Side-chain edits in a minibinder against integration host factor subunit alpha

The starting design is a 77-residue minibinder with four helices, modelled against integration host factor subunit alpha from Vibrio. It rests mainly on its first and third helices, covering a largely helical surface and some adjoining strand residues. All structures and binding outcomes here are computed predictions rather than measurements.

Target sequence: MTDTTLEKNLTKKDIVQRLVDQHNFTTKDATALVETFFNEIKETIAGGEPLKLSNFGNFNINHKRSRPGRNPKTGDEVMISERRVVTFSPSDNFKNEVQTAFESRL

Starting binder sequence: SPDEMSPRSRRRYEIAADALESFIRRNPGAGSEDLREILAELRAALRSNRRRRGLRAAFRFLAYVRFGLRLRSFFRQ

Backbone model:
């Protein structure tokens, strides 16, 4: 139960709640911060431009064309729509910092 | 230029900077060096009108919240 909850994707609402509960932000201030930052990132990515951050990582946009797929329950062919898929490629420096933090907890 | 903030983006960053500053003033012992550095970078982005500086501040804040990691060394100038 708890492990599954901890491994779920964090949403804007989850981040706002964390700021309120653990950092004593008001809901208004936390919402303003989170909404601003997510919208600016989203608008940059929506413009089709990769976002590269030195020593942190790269956000890449993969454009997936429409293709035939199958309904797994019926076997019927369906069309999978055109879409954008955003991926994050962390830098070696970021990965090393995460590994160092993990090792310091042993 | 592509690195300039739109009027909408500038307004959003101003709201975020004001919210973060208000929190730090109300909680002088709760503000970490990381939050003060994020605010400083956000204000610098607004003064320079540089979109990428604003995005850097945004990532530092989200990383601070989500990962609990200090990313200051990743954004050295």
């Amino acid at each position: 139960m708890t492990d599954t909850t901890l491994e779920k994707n964090l949403t804007k609402k989850d981040i706002v709640q964390r700021l309120v509960d653990q950092h004593n932000f008001t809901t208004k201030d936390a919402t303003a911060l989170v909404e601003t930052f997510f919208n600016e990132i989203k608008e940059t990515i929506a413009g089709g431009e990769p976002l590269k951050l030195s020593n942190f990582g790269n956000f890449n946009i993969n454009h997936k064309r429409s293709r035939p797929g199958r309904n797994p329950k019926t076997g019927d062919e369906v069309m999978i729509s055109e879409r954008r898929v955003v991926t994050f490629s962390p830098s070696d420096n970021f990965k090393n910092e995460v590994q160092t933090a993990f090792e310091s907890r042993l | 230029s592509p690195d300039e903030m739109s009027p909408r983006s500038r307004r959003r960053y101003e709201i975020a900077a004001d919210a973060l500053e208000s929190f730090i003033r109300r909680n002088p012992g709760a503000g970490s060096e990381d939050l003060r550095e994020i605010l400083a970078e956000l204000r610098a982005a607004l003064r320079s009108n540089r979109r990428r500086r604003g995005l850097r501040a945004a990532f530092r804040f989200l990383a601070y919240v989500r990962f609990g990691l200090r990313l200051r060394s990743f954004f050295r100038q």

Binder helix 3 sets L55, A58, F59, F61 and L62 against a hydrophobic surface that includes target F37, F38, I41, L53 and F56. Helix 1 adds salt bridges, from binder R12 to target E40 and E43 and from binder R26 to target D29. Each mutant is made from and compared with the parent sequence, the best design up to that point.

The first mutant combines R47->E, F59->M and L71->Y, and predicted binding holds about level. In helix 3, binder M59 keeps the phenylalanine's contacts with target I41 and L53 but loses L51, F56 and F59. In helix 4, Y71 gives up the leucine's packing against target F56 and F94, while position 47 in helix 2 makes no lasting contact either way. The binder also shifts, bringing its L69 against target R18. These contacts do not readily explain why the losses cost so little, and the edits are not kept.

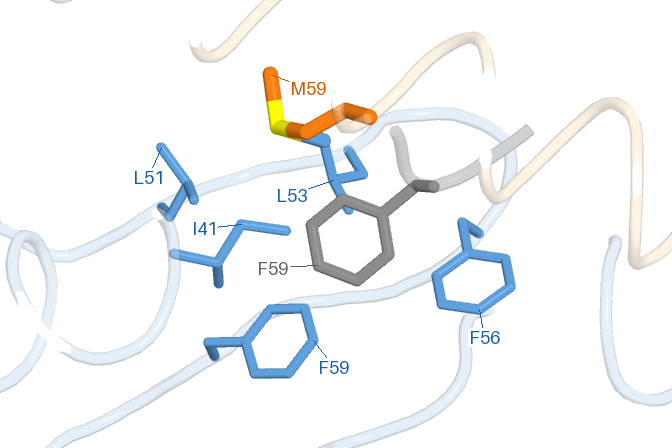
Binder edit F59->M, with the old side chain in gray, the new one in orange, and target I41, L51, L53, F56 and F59 in blue. Each close-up shows one of several predicted models, with close polar atoms joined by dashes; the text follows the consensus of the predictions, so the two can differ.

Where Y64->L, R66->L and F74->N are made, modelled affinity is roughly preserved. In helix 3, binder Y64 and R66 only graze target H23 and R18, respectively. L64 has no stable partner, L66 meets target I15, and position 74 in helix 4 stays out of steady contact. The original side chains probably contribute little in this pose. The parent sequence is unchanged.

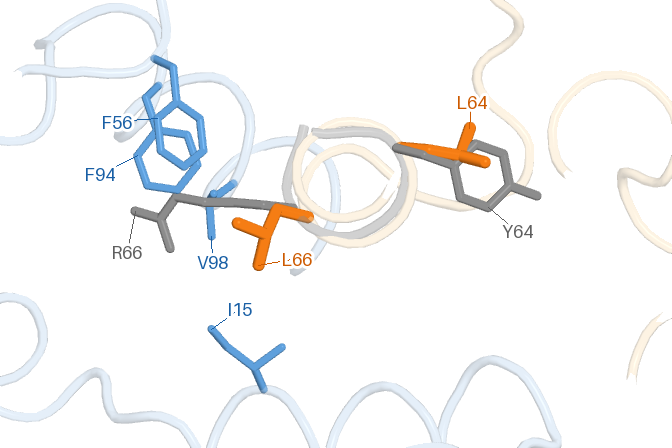
R66->L and Y64->L with target I15, F56, F94 and V98, the old binder overlaid on the new pose.

The mutant carrying Y13->E, F23->E and F74->Y shows poorer predicted binding. It cannot be placed reliably on the target, so its contacts are unknown. In the parent sequence, binder Y13 lies against target T36, F37 and E40, and binder F23 against target N24 and F25. Trading these helix 1 rings for negative charges near an acidic surface plausibly hurts, though no edit is isolated.

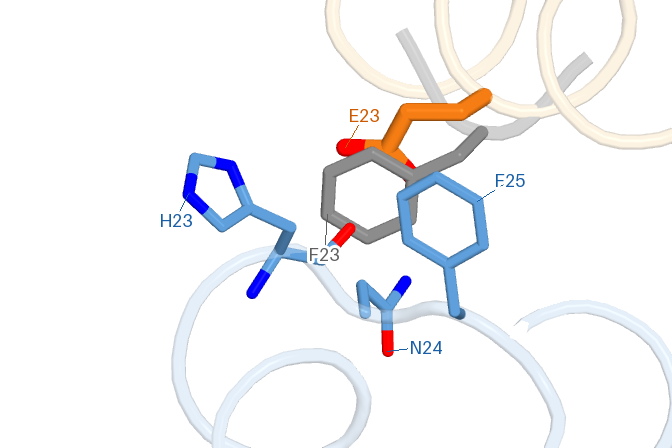
F23->E beside target H23, N24 and F25.

Together, A19->L, R60->A and S73->P are predicted to stabilize the complex greatly. In helix 1, binder A19 touches target D29, whereas the larger leucine reaches the nonpolar A32 and L33. In helix 3, A60 meets target F56, where arginine has no steady partner. In helix 4, P73 adds packing against target E97 and a backbone hydrogen bond to N93. Elsewhere, binder R56 and L62 gain target L53 and I15, while several contacts with target T36 disappear. Better hydrophobic coverage is a likely cause, but the credit cannot be divided from this mutant alone. All three edits enter the parent sequence.

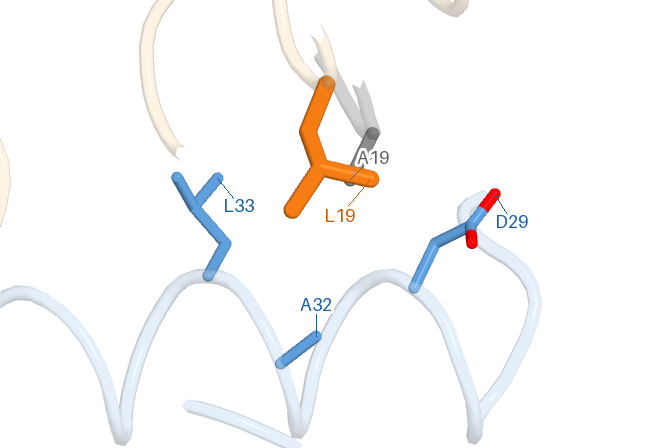
A19->L beside target D29, A32 and L33.

With R66->N, engagement with the target is expected to fade. In the current parent sequence, binder R66 forms a salt bridge with target D14, despite lying near the positive R18. Asparagine touches target L10 and I15 but loses that bridge, which probably explains the decline. The earlier leucine replaced an arginine that had no such bridge to lose.

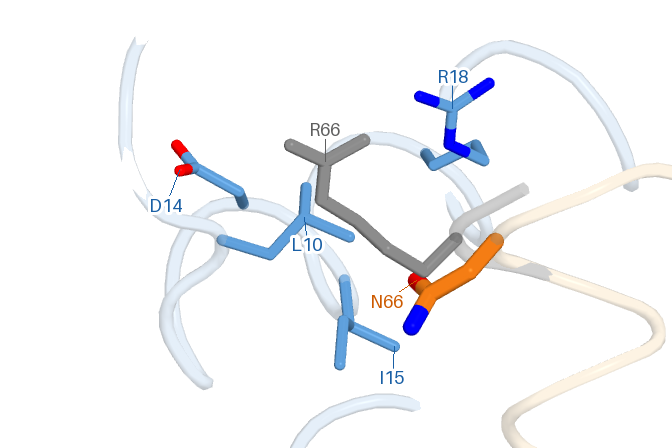
R66->N among target L10, D14, I15 and R18.

In the mutant with L42->E, A58->R and R70->M, the modelled association is far weaker than in the parent sequence, and no dependable pose emerges. Binder L42 in helix 2 and A58 in helix 3 normally cover target F37, while loop residue R70 pairs with target E97. Placing charges against the aromatic ring and removing the salt bridge could each contribute.

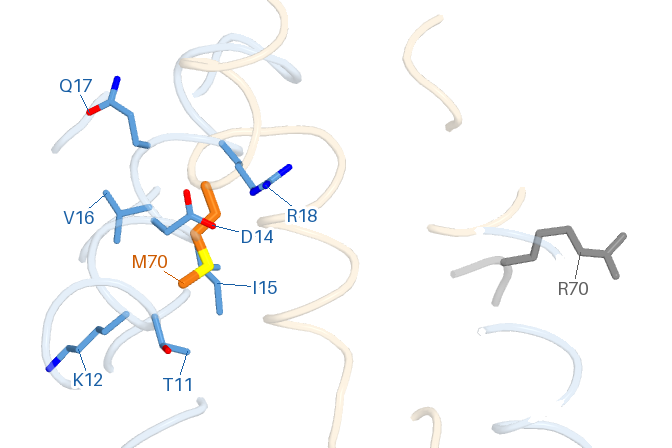
R70->M overlaid on the parent's pose, with target residues including K12, D14, I15 and R18.

The next edit is F67->E, and predicted binding worsens sharply. Binder F67, in helix 3, makes a backbone hydrogen bond to target R105, while glutamate holds no steady contact. Binder R12 also loses its packing against target T36. Since glutamate has the same backbone groups, the contacts do not account well for so large a drop.

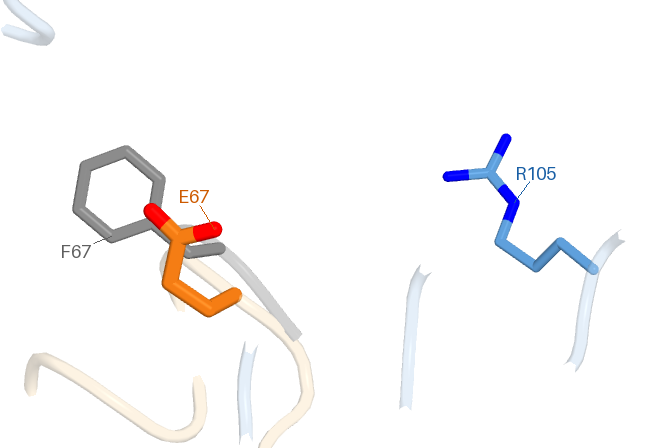
F67->E with target R105.

Where A16->F is made, computed affinity slips. The small helix 1 alanine sits against target F37, but phenylalanine lies on L33 and T36 instead. Some contacts appear elsewhere, yet binder L42 loses target F37 and binder R26 loses its bridge to target D29. The ring seems too bulky to fit without disturbing its neighbours.

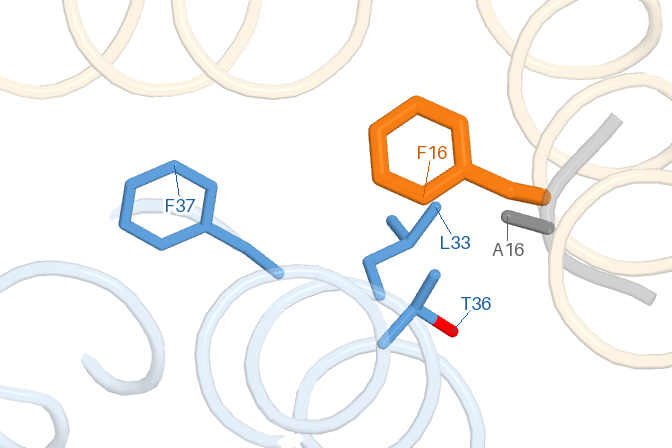
A16->F beside target L33, T36 and F37.

The L19->S mutant shows poorer binding in the prediction. The binder's leucine covers target A32 and L33, and the short, polar serine keeps neither contact. This single edit supports a role for nonpolar bulk at position 19, although it does not reveal how much of the earlier gain came from leucine.

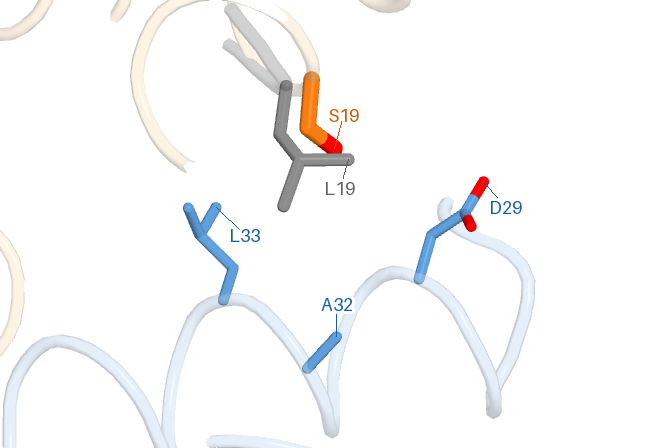
L19->S beside target D29, A32 and L33.

Combining R12->I, L55->K and F74->V is predicted to destabilize the complex severely. The mutant's placement is uncertain, so only the old contacts offer clues. Binder R12 bridges to target E40 and E43, L55 in helix 3 nestles against target E40, I41, T44 and L51, and F74 now touches target F56, F94 and E97. Lost charge pairs, a partly buried lysine and reduced aromatic packing are all possible causes.

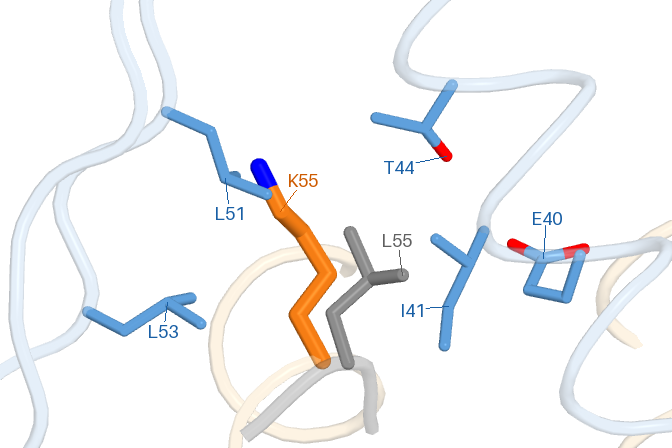
L55->K overlaid on the parent's pose, with target E40, I41, T44, L51 and L53.

The L20->I mutant is expected to engage the target more strongly. Both side chains at this helix 1 position touch target L33, and binder F67 loses its hydrogen bond to target R105, so the contacts offer no clear explanation. Isoleucine branches closer to the backbone and may simply fit better. The edit is carried forward.

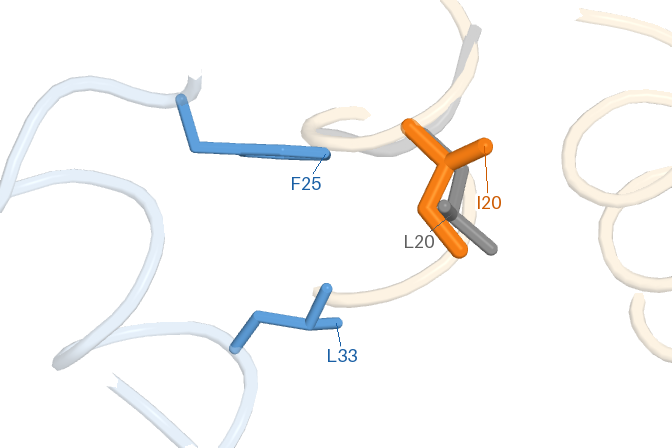
L20->I near target F25 and L33.

In the G31->H mutant, predicted binding is about as strong as in the parent sequence. The binder's loop glycine has no stable partner, whereas histidine hydrogen-bonds to the backbone of target Q22 and leans on H23. Such peripheral polar contacts may do little more than replace interactions with water. Glycine stays.

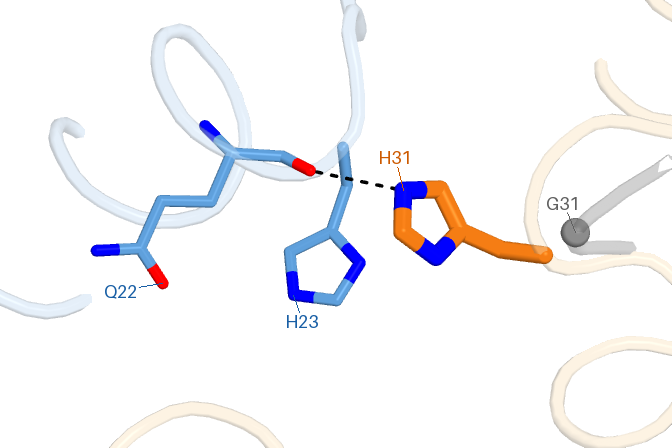
G31->H beside target Q22 and H23.

For L55->Y, the prediction is that binding worsens greatly. Tyrosine keeps the leucine's contacts with target T44 and L51 but loses E40 and I41. Nearby, binder R52 leaves target L53, and binder R56 loses both target F56 and a hydrogen bond to the S54 backbone. The site appears to suit a compact hydrophobic side chain, which also fits the earlier lysine-containing mutant.

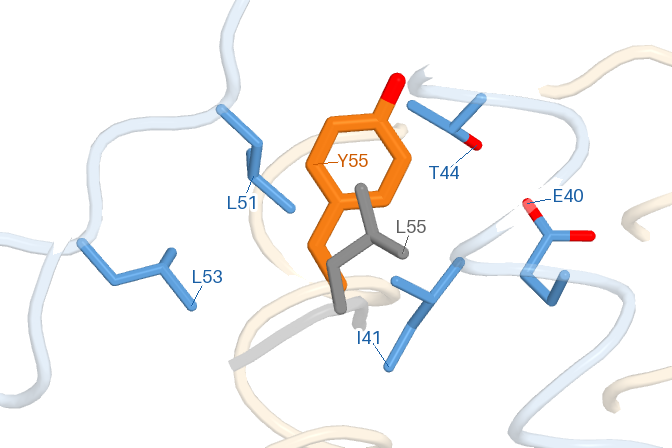
L55->Y among target E40, I41, T44, L51 and L53.

Where F23->R is made, modelled affinity climbs. The helix 1 arginine retains the ring's packing against target N24 and F25 and adds a hydrogen bond to the backbone of target H23. Binder L19 also gains target D29. Arginine probably suits this spot because its long stem packs while its tip donates a hydrogen bond, something the glutamate tried earlier cannot do. R23 joins the parent sequence.

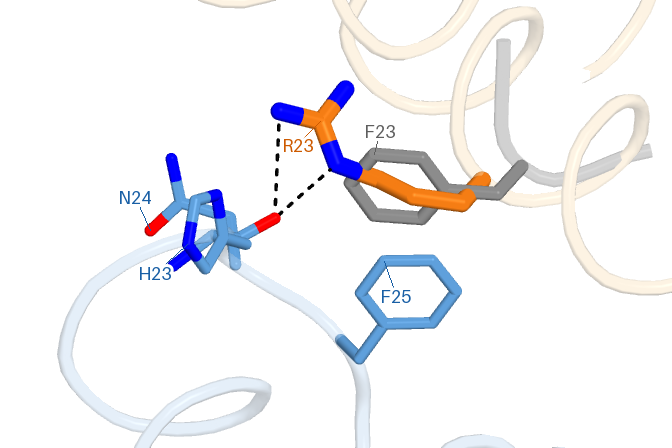
F23->R beside target H23, N24 and F25.

The R12->L mutant shows poorer computed binding. Leucine settles against target A32, L33 and T36, giving up the arginine's salt bridges to E40 and E43, and binder R8 loses its own bridge to target E43. Hydrophobic contact apparently cannot replace this charge pairing, in line with the earlier mutant carrying isoleucine here.

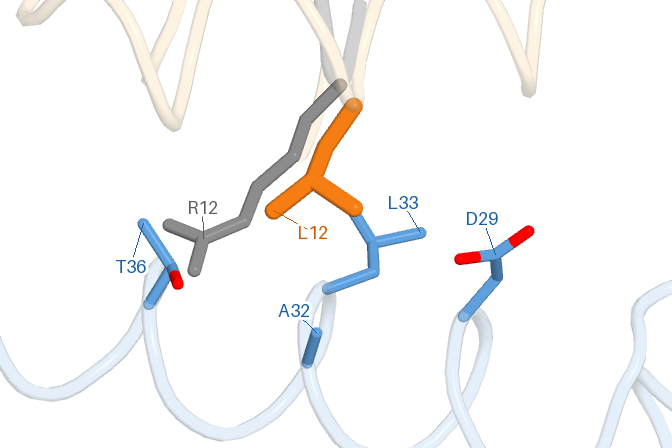
R12->L with target D29, A32, L33 and T36, the old binder overlaid on the new pose.

Making F59->M, L69->A and P73->G together is predicted to destabilize the complex greatly. Binder M59 keeps the same partners as phenylalanine. In the loop before helix 4, A69 touches target E97 in place of the leucine's hydrophobic partners, F94 and V98. Binder G73 retains the backbone hydrogen bond to target N93 but loses E97, and binder R52 and R56 lose contacts around target L53 to F56. Reduced packing and a more flexible backbone may be responsible, but the three effects cannot be separated.

The best design overall is the parent sequence established by F23->R. It carries A19->L, L20->I, F23->R, R60->A and S73->P, has a confidently modelled interface, and is predicted to bind far better than the starting design.

Final binder sequence: SPDEMSPRSRRRYEIAADLIESRIRRNPGAGSEDLREILAELRAALRSNRRRRGLRAAFAFLAYVRFGLRLRPFFRQ

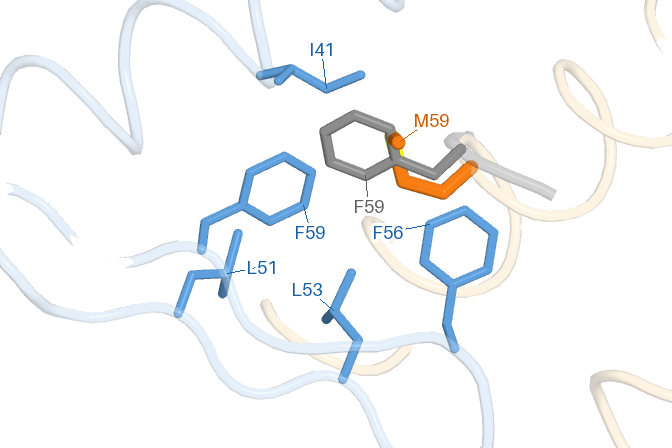
F59->M among target I41, L51, L53, F56 and F59.



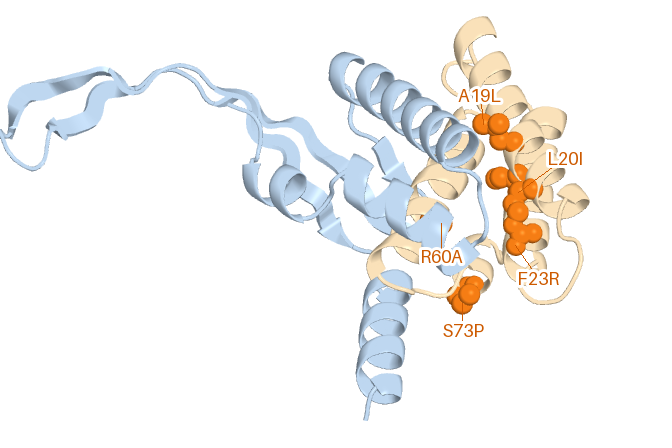
The whole final complex, with the target in pale blue, the binder in pale orange, and side chains that differ from the start as orange spheres.

Against this target, the predictions favor a closely fitted hydrophobic centre with charged residues around it. Binder L55, F59, F61 and L62, helped by L42, cover the surface around target F37, I41 and L53. Small alanines fit at binder positions 16, 58 and 60, while leucine at 19 and isoleucine at 20 suit the patch at target L33. Binder L69, P73 and F74 extend the packing to target F94, E97 and V98, though their support comes only from combined edits.

Around the edges, the predictions favor arginine at binder position 12 for target E40 and E43, at 23 for the backbone of target H23, and at 66 for target D14. They also favor keeping binder F67 over glutamate, for reasons the contacts leave unclear. They argue against large rings at positions 16 and 55, a small polar residue at 19, neutral replacements for the bridging arginines and, more tentatively, new charges in the hydrophobic centre.